# Exploring a minibinder against a Lotus japonicus MATH domain protein

The starting design is an 85-residue minibinder whose first strand lies alongside a strand of its target, a MATH domain-containing protein from Lotus japonicus. All structures are computed, and every statement about binding is a prediction drawn from a modeled interface, not a measurement.

Target sequence: MSFQMEDNSIHGWSVSQCTSKDFKAGVTCSVQRPNQLWHVTVKEFQCGDNVYCGVVLDVIQPATELQSFRTMVSLINKIDVNKTIRIDQFVKYAHGSVRFSVPRLLLLKDLLDPSSGFLMDDTIYFEASVPFVASPYHF

Starting design: MKFVFKDNINLDDMKAVALRRIKKGNKEVAEIEITKDPGKTEEEVEKIIKRVLKENVEGVEDVDKSDYDIEFDKGKDSVLIIITL

Predicted structure:
């Protein structure tokens, strides 16, 4: 169950019965904002002989104005909070839709190892902070 | 060397930039992802990288590029700079 009803800036999701198959296309949490559609995708990345888990952020918008925001994506470690992987980023871009990629968070095999603390009861948990875009038009 | 991300970024010659801190257990990695305009030469890309580092990361003044891992996405107009802290 998600706890974003009281704070719309934080969104959580989980992948039950999680296997490496889920990471080929990726698992996406989507958040609609007034002028933007956010996609946060957790997926595999092939890097040389290794397969990693990484994150793709897509911000889809028609706007042509300079934009900036702060966002965080967390891959939750259920055994040890100090092992939770946190991506804290500041983004600035000139116009249009943008994609940012963090391709090598950890080896996919390590993510899916039952002893890792990320996989609990065949379930992996993620969170993202999705900023609110303040509208100058307000009722 | 101390990496402190600033948000005063000049985008005159690039489309986008992301400044990241990634905490992985007892390790921390900084990343800079630059989406550049297409058609840039290698020399132009190096100038953009130097400028972004100088403007947004304290303690990076005369750093030899051999002190950083620099990764380019093939077939894309982006540069990923990975800095181990």
């Amino acid at each position: 169950m998600s706890f974003q009803m009281e704070d719309n800036s934080i969104h959580g999701w989980s992948v039950s019965q999680c296997t490496s198959k889920d990471f080929k296309a990726g698992v996406t949490c989507s958040v609609q904002r007034p002028n933007q559609l956010w996609h946060v995708t957790v997926k595999e990345f092939q890097c040389g002989d290794n397969v990693y888990c990484g994150v793709v952020l897509d911000v889809i918008q028609p706007a042509t104005e300079l934009q900036s925001f702060r966002t965080m994506v967390s891959l939750i470690n259920k055994i040890d909070v100090n092992k939770t992987i946190r991506i804290d980023q500041f983004v600035k871009y000139a116009h249009g839709s943008v994609r940012f990629s963090v391709p090598r968070l950890l080896l996919l095999k390590d993510l899916l190892d039952p002893s890792s603390g990320f996989l609990m009861d065949d379930t992996i948990y993620f969170e993202a902070s999705v900023p609110f875009v303040a509208s100058p038009y307000h009722f | 060397m101390k990496f402190v991300f600033k948000d005063n970024i000049n985008l005159d010659d690039m489309k986008a930039v992301a400044l990241r801190r990634i905490k992985k257990g007892n390790k921390e990695v900084a990343e800079i992802e630059i989406t550049k305009d297409p058609g840039k030469t290698e020399e132009e890309v190096e100038k953009i990288i130097k400028r972004v580092l100088k403007e947004n990361v304290e303690g990076v003044e005369d750093v030899d590029k051999s002190d950083y891992d620099i990764e380019f996405d093939k077939g894309k107009d982006s540069v990923l700079i990975i800095i181990t802290l």

Binder K15, V17, L19, R21 and K23 form backbone hydrogen bonds with target A94, K92, F90, D88 and R86, respectively. Between them, binder A16, A18, R20 and I22 face a patch that includes target I87, Q89, Y93, F100 and V102. Each mutant is built on and compared with the reference, the best design so far.

## 1. L19V/K24I/K36Y

Q: Binder L19 pairs with target F90, and binder K36 has no steady partner. Binder K24 rests on target I85 and L105 and hydrogen-bonds to the R104 and L105 backbone. What does L19V/K24I/K36Y do?

A: Predicted binding is essentially unchanged, so the reference stays. Binder V19 preserves the pairing, Y36 finds no partner, and I24 keeps only target I85. New packing by binder R20 and I22 may offset the lost hydrogen bonds.

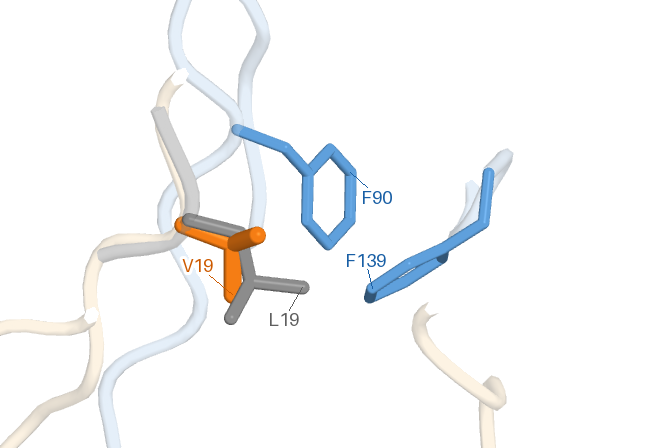
L19V near target F90 and F139, with the old side chain gray, the new one orange and target residues blue. These views use one predicted model apiece and draw its polar contacts as dashes; a bond that most other predictions lack is treated as absent in the text.

## 2. V17I

Q: Binder V17, in the first strand, shares a backbone hydrogen bond with target K92. Does V17I matter?

A: This substitution is predicted to strengthen binding and is carried into a new reference. Isoleucine retains the strand-friendly branching of valine, but its contacts are the same and leave the gain unexplained.

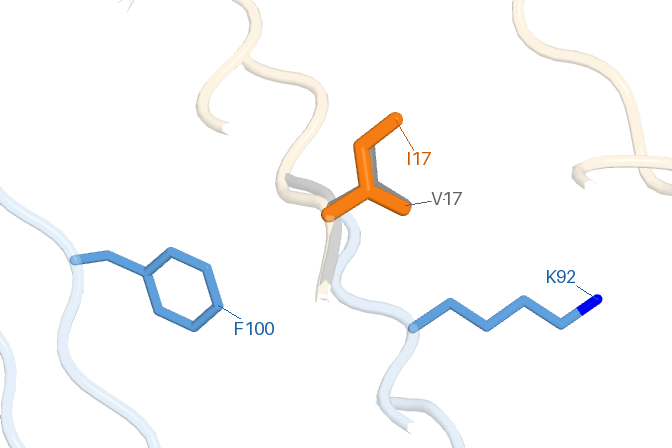
V17I with target K92 and F100.

## 3. R21L/E31K/T35S

Q: Binder R21 pairs with target D88, while second-strand E31 and T35 graze target V102 and R99. How does R21L/E31K/T35S fare?

A: It underperforms badly in silico and has no reliable placement on the target. Altered charges may contribute, but no single substitution can be blamed.

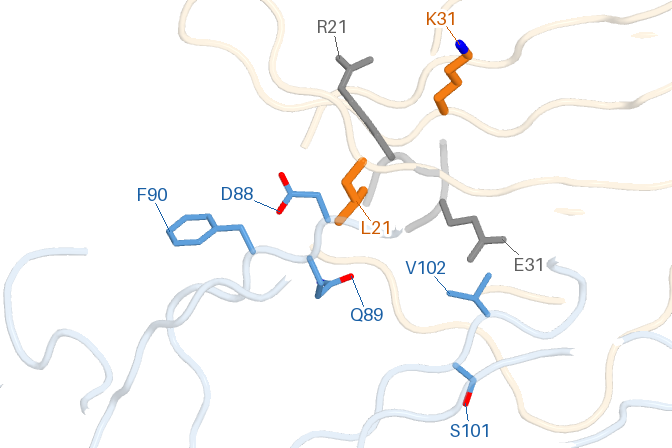
R21L and E31K with target D88, Q89, F90, S101 and V102.

## 4. L11M

Q: Binder L11, in a loop, sits against target K92 and Y93. What comes of L11M?

A: The mutant is level with the reference in silico and is set aside. Methionine also reaches target L66, but either flexible or branched hydrophobic packing seems to serve here.

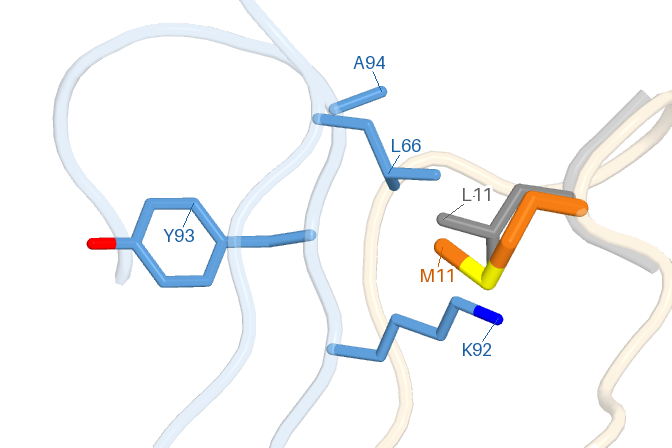
L11M with target L66, K92, Y93 and A94.

## 5. A18M/K23V/G25L

Q: Binder A18 touches target F100, K23 pairs with target R86, and loop residue G25 brushes target N82. What follows from A18M/K23V/G25L?

A: The mutant is expected to be a much weaker binder, and its position is uncertain. Crowding at 18 or the loss of a flexible glycine could be responsible.

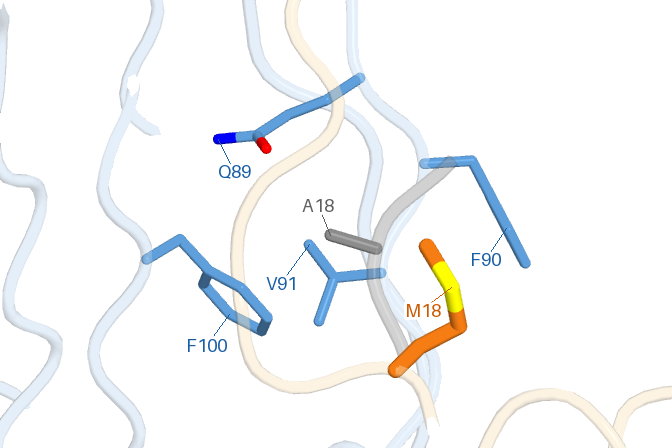
A18M laid onto the reference pose, with target Q89, F90, V91 and F100.

## 6. R21E/K24I/I82S

Q: Binder R21 pairs with target D88, K24 holds target I85, R104 and L105, and fourth-strand I82 skims target R104. What about R21E/K24I/I82S?

A: It is predicted to weaken binding sharply. The pose changes: binder E21 pairs with target F90, I24 meets target I87, and S82 has no lasting contact. The strand appears to slip by two residues, perhaps because glutamate is repelled by target D88.

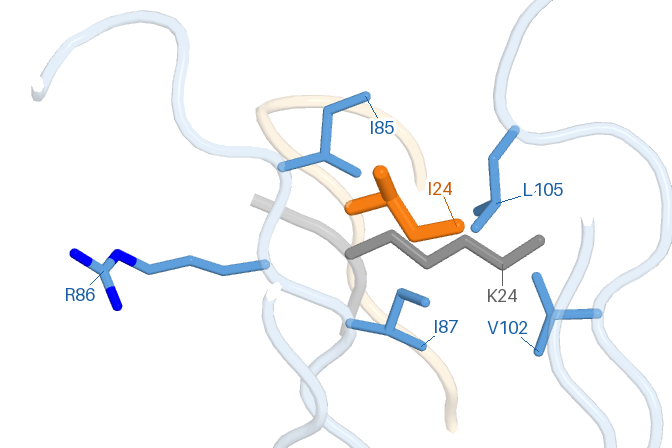
K24I with the reference laid onto the mutant's pose, near target I85, R86, I87, V102 and L105.

## 7. E31K

Q: Binder E31 only grazes target V102. What happens when E31K alone reverses its charge?

A: The substitution is expected to hurt. Lysine finds no steady partner, binder K24 loses its packing on target L105 and its bond to R104, and binder E33 loses its bond to target S101. Added positive charge may unsettle the region around target R104.

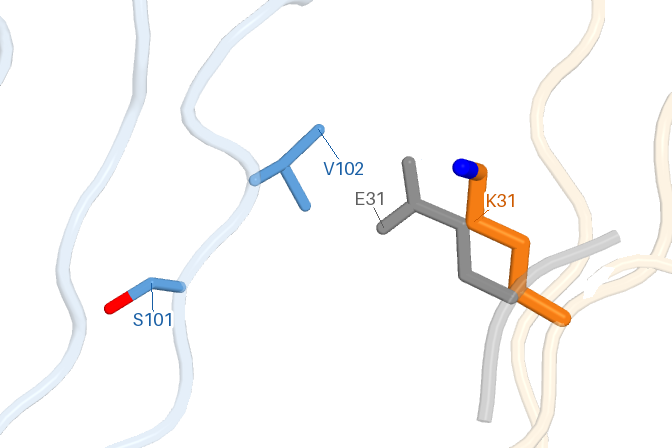
E31K with target S101 and V102.

## 8. E31R/E33M/L80F

Q: Beside binder E31, which grazes target V102, E33 lies on target F100 and hydrogen-bonds to the S101 backbone. Binder L80, in the fourth strand, touches target P103. How does E31R/E33M/L80F compare?

A: It underperforms by a wide margin in silico. Binder R31 still grazes target V102, M33 keeps target F100 but cannot make the hydrogen bond, and F80 shifts to target S101. Binder I9 and L11 also lose contacts with target K92, suggesting a widespread disturbance that new contacts from binder F5 and K15 do not repay.

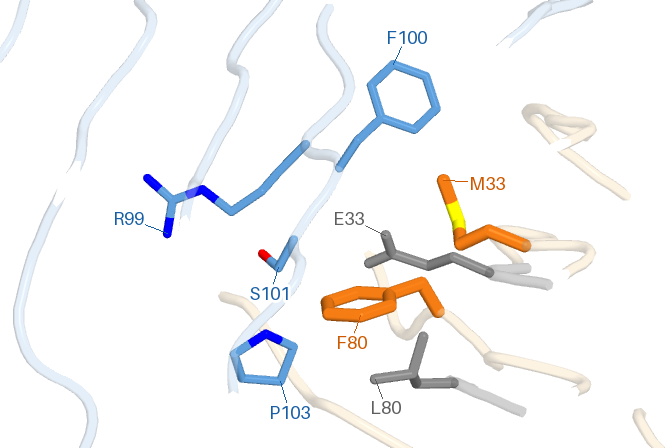
E33M and L80F with target R99, F100, S101 and P103.

## 9. F5D/I17E/R20F

Q: Binder F5 has no steady partner, and I17 pairs with target K92. Binder R20 lies across target I87, Q89 and V102, hydrogen-bonding to Q89 and the S101 backbone. What does F5D/I17E/R20F bring?

A: A far weaker binder is expected, with no trustworthy pose. Two hydrophobic residues become acids and a hydrogen-bond donor disappears, so several causes are plausible.

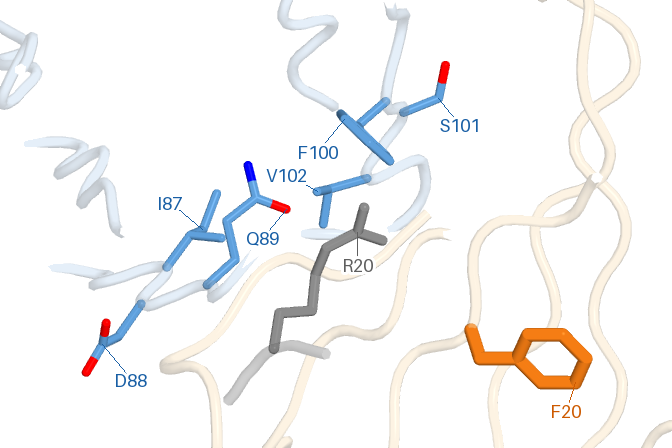
R20F laid onto the reference pose, with target I87, Q89, F100, S101 and V102.

## 10. R20S

Q: Binder R20 touches target I87, Q89, S101 and V102. What if R20S shortens it?

A: Predicted binding holds steady, and the reference stands. Serine keeps the hydrogen bond to target Q89, while binder A18 and E31 gain packing on target Q89 and V102. A small polar group apparently suffices.

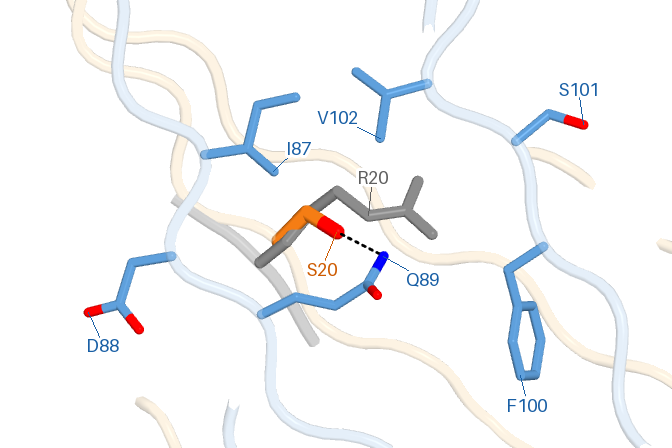
R20S with target I87, Q89, F100, S101 and V102.

## 11. L11M/A18F/E33T

Q: Binder L11 rests on target K92 and Y93, A18 on target F100, and E33 on target F100 and S101. Where does L11M/A18F/E33T land?

A: It is predicted to weaken binding. Binder M11 adds target L66 and F18 adds target Q89, V91 and V98, but T33 loses contact. The bond from binder R20 to target S101 and the packing of binder L80 on target P103 also go. Since L11M alone is neutral, the other two substitutions are likelier causes.

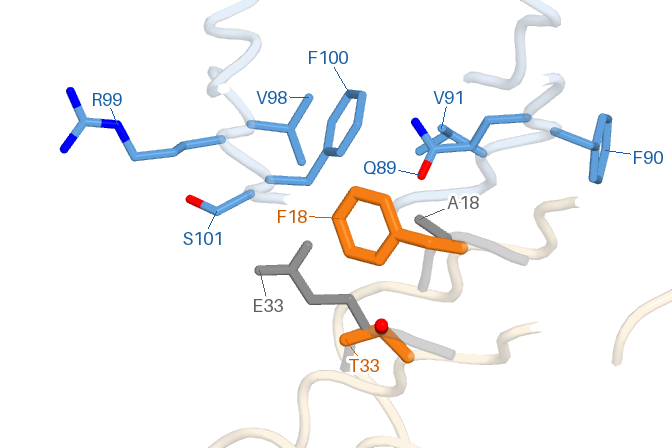
A18F and E33T with target Q89, V91, V98, F100 and S101.

## 12. T35I

Q: Binder T35 makes only glancing contact with target R99. What is the effect of T35I?

A: It is expected neither to help nor to hurt, and is not kept. Isoleucine settles against hydrophobic target V98 and F100, so extra packing need not improve a prediction.

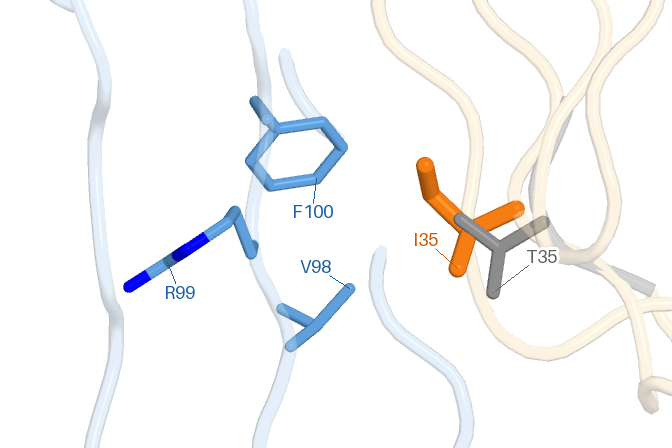
T35I with target V98, R99 and F100.

## 13. R20F

Q: Binder R20 packs against target I87, Q89 and V102 and bonds to Q89 and S101. What does R20F do by itself?

A: It is predicted to weaken binding severely, leaving no dependable pose. Because serine is tolerated, the likely trouble is a rigid, bulky ring that cannot hydrogen-bond to target Q89.

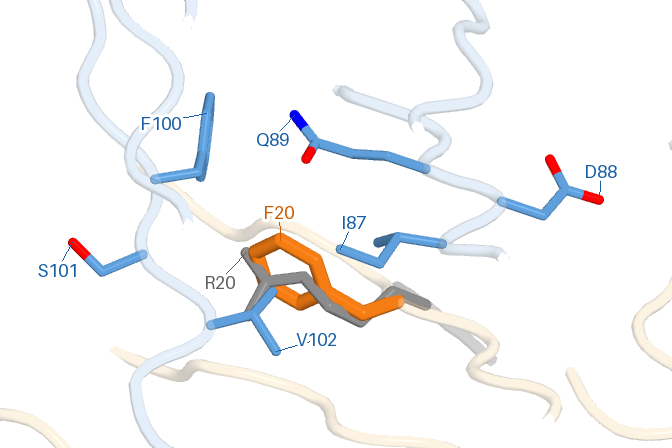
R20F with target I87, Q89, F100, S101 and V102.

## 14. R20F/R21Q/K24A

Q: Binder R20 bonds to target Q89 and S101, R21 pairs with target D88, and K24 reaches target I85, R104 and L105. How does R20F/R21Q/K24A perform?

A: It underperforms heavily in silico, with no credible placement. R20F alone does likewise, so little can be learned about the other two substitutions.

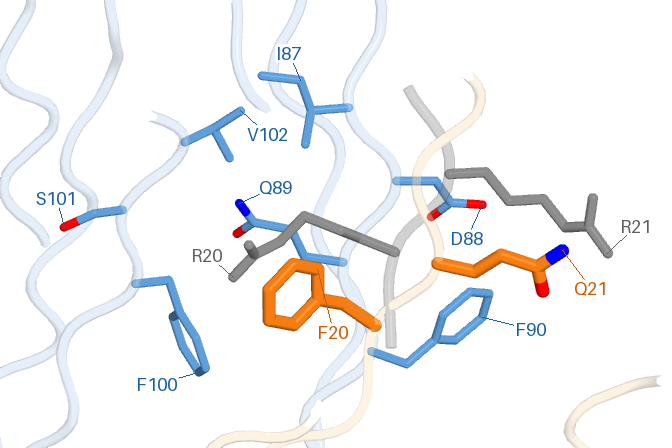
R20F and R21Q with target I87, D88, Q89, F90 and V102.

## 15. I17Q/K23F/E33S

Q: Binder I17 and K23 pair with target K92 and R86, and binder E33 meets target F100 and S101. What results from I17Q/K23F/E33S?

A: The combination is expected to hurt. Both pairings survive and binder F23 leans on target R86, but S33 loses contact, and binder I82 replaces L80 against target P103. Serine may be too short at 33, though losing isoleucine at 17 could also matter.

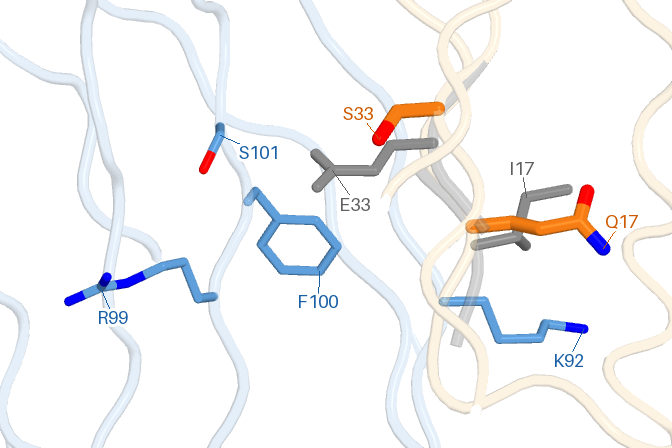
I17Q and E33S with target K92, R99, F100 and S101.

## 16. K23W

Q: Binder K23 holds target R86 through its backbone. Does K23W change the picture?

A: The mutant ties with the reference in silico and is not adopted. Tryptophan keeps the pairing and packs on target R86, as aromatic rings often do with arginine. The backbone bond seems to count for more than the side chain.

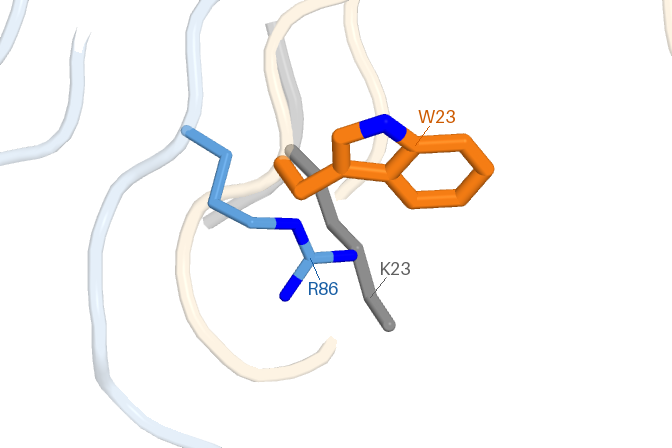
K23W with target R86.

## 17. A16E/R21S/E71D

Q: Binder A16 nestles against target Y93 and F100, R21 pairs with target D88, and third-strand E71 forms a salt bridge with target R104. What does A16E/R21S/E71D yield?

A: The mutant is expected to be a weaker binder. Binder S21 stays paired, but E16 and E33 lose packing on target F100, D71 loses the bridge, and R20 and K24 each lose a hydrogen bond. Aspartate may be too short, and a charge may suit the aromatic patch poorly.

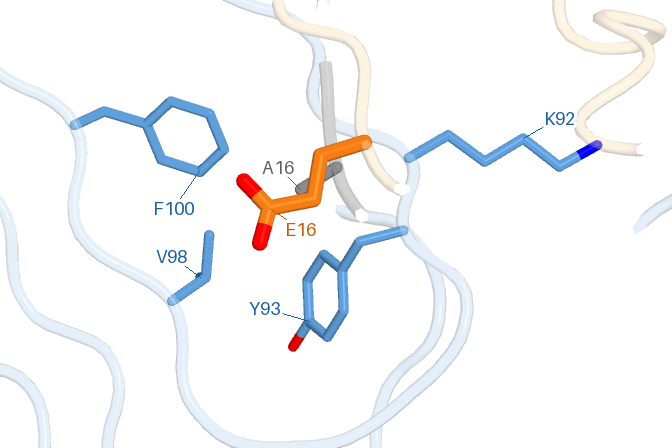
A16E with target K92, Y93, V98 and F100.

## 18. D7E/T35I/K65P

Q: Binder loop residue D7 brushes target K92, T35 brushes target R99, and loop residue K65 has no steady partner. How does D7E/T35I/K65P do?

A: It outperforms the reference in silico and takes its place, carrying all three substitutions forward. Binder E7 forms a salt bridge with target R70 and packs on F90, I35 grazes target R99 and F100, and P65 has no steady contact. Glutamate's longer reach is a plausible reason, but D7E is not isolated, and proline might stiffen its loop.

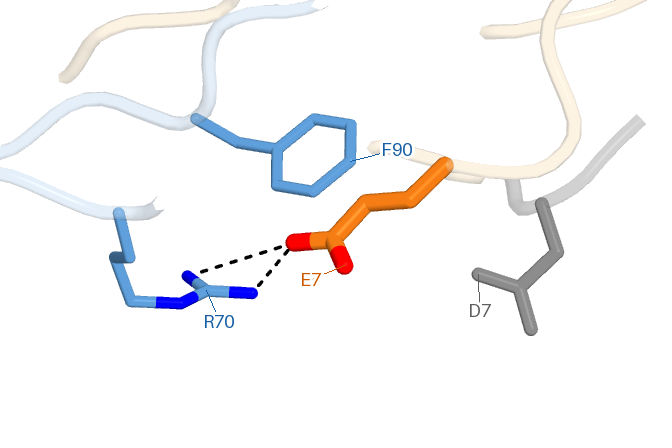
D7E with target R70 and F90.

## 19. V57I

Q: Binder V57 sits in a loop without steady target contact. What does V57I do?

A: It underperforms in silico and is dropped. Isoleucine also has no partner, while binder I9 loses packing on target F90 and binder K15 gains a hydrogen bond to target S97. Any effect is presumably indirect.

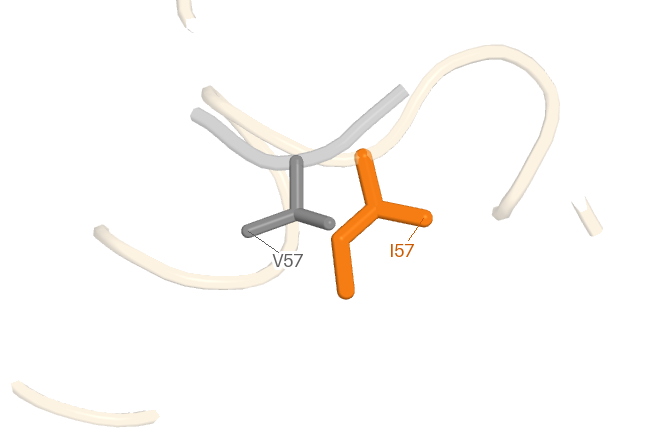
V57I, with no target residue close enough to draw.

## The final design and what the target wants

The best design is mutant 18, which carries D7E/V17I/T35I/K65P. It outperforms the start in silico, and its interface is modeled with confidence.

Final design: MKFVFKENINLDDMKAIALRRIKKGNKEVAEIEIIKDPGKTEEEVEKIIKRVLKENVEGVEDVDPSDYDIEFDKGKDSVLIIITL

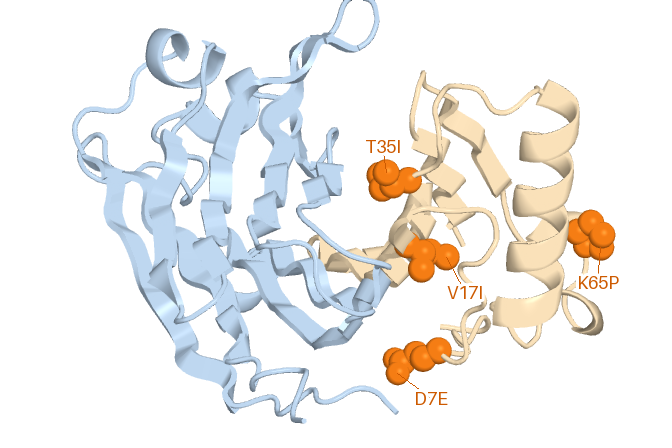
The final complex, with the target pale blue, the binder pale orange and side chains that differ from the start as orange spheres.

The predictions favor a binder strand paired in register with target R86 through A94, using binder positions 15, 17, 19, 21 and 23. Isoleucine is preferred over valine at 17, while 23 accepts lysine or tryptophan. Position 20 suits a hydrogen-bonding side chain, arginine or serine, facing target Q89.

The best-predicted design also has hydrophobic binder residues at 9, 11, 22 and 80, alanines at 16 and 18 against target F100, and glutamates at 7, 33 and 71 reaching target R70, the S101 backbone and R104. Every mutant replacing binder A16, A18, R21, E33 or E71 underperforms in silico, but always with other substitutions present, so keeping them is a precaution.

The clearest things to avoid are phenylalanine at binder position 20, lysine at 31 and isoleucine at 57, each predicted to weaken binding on its own. Added hydrophobic contact by itself, as with L11M, K23W or T35I, brings no predicted gain.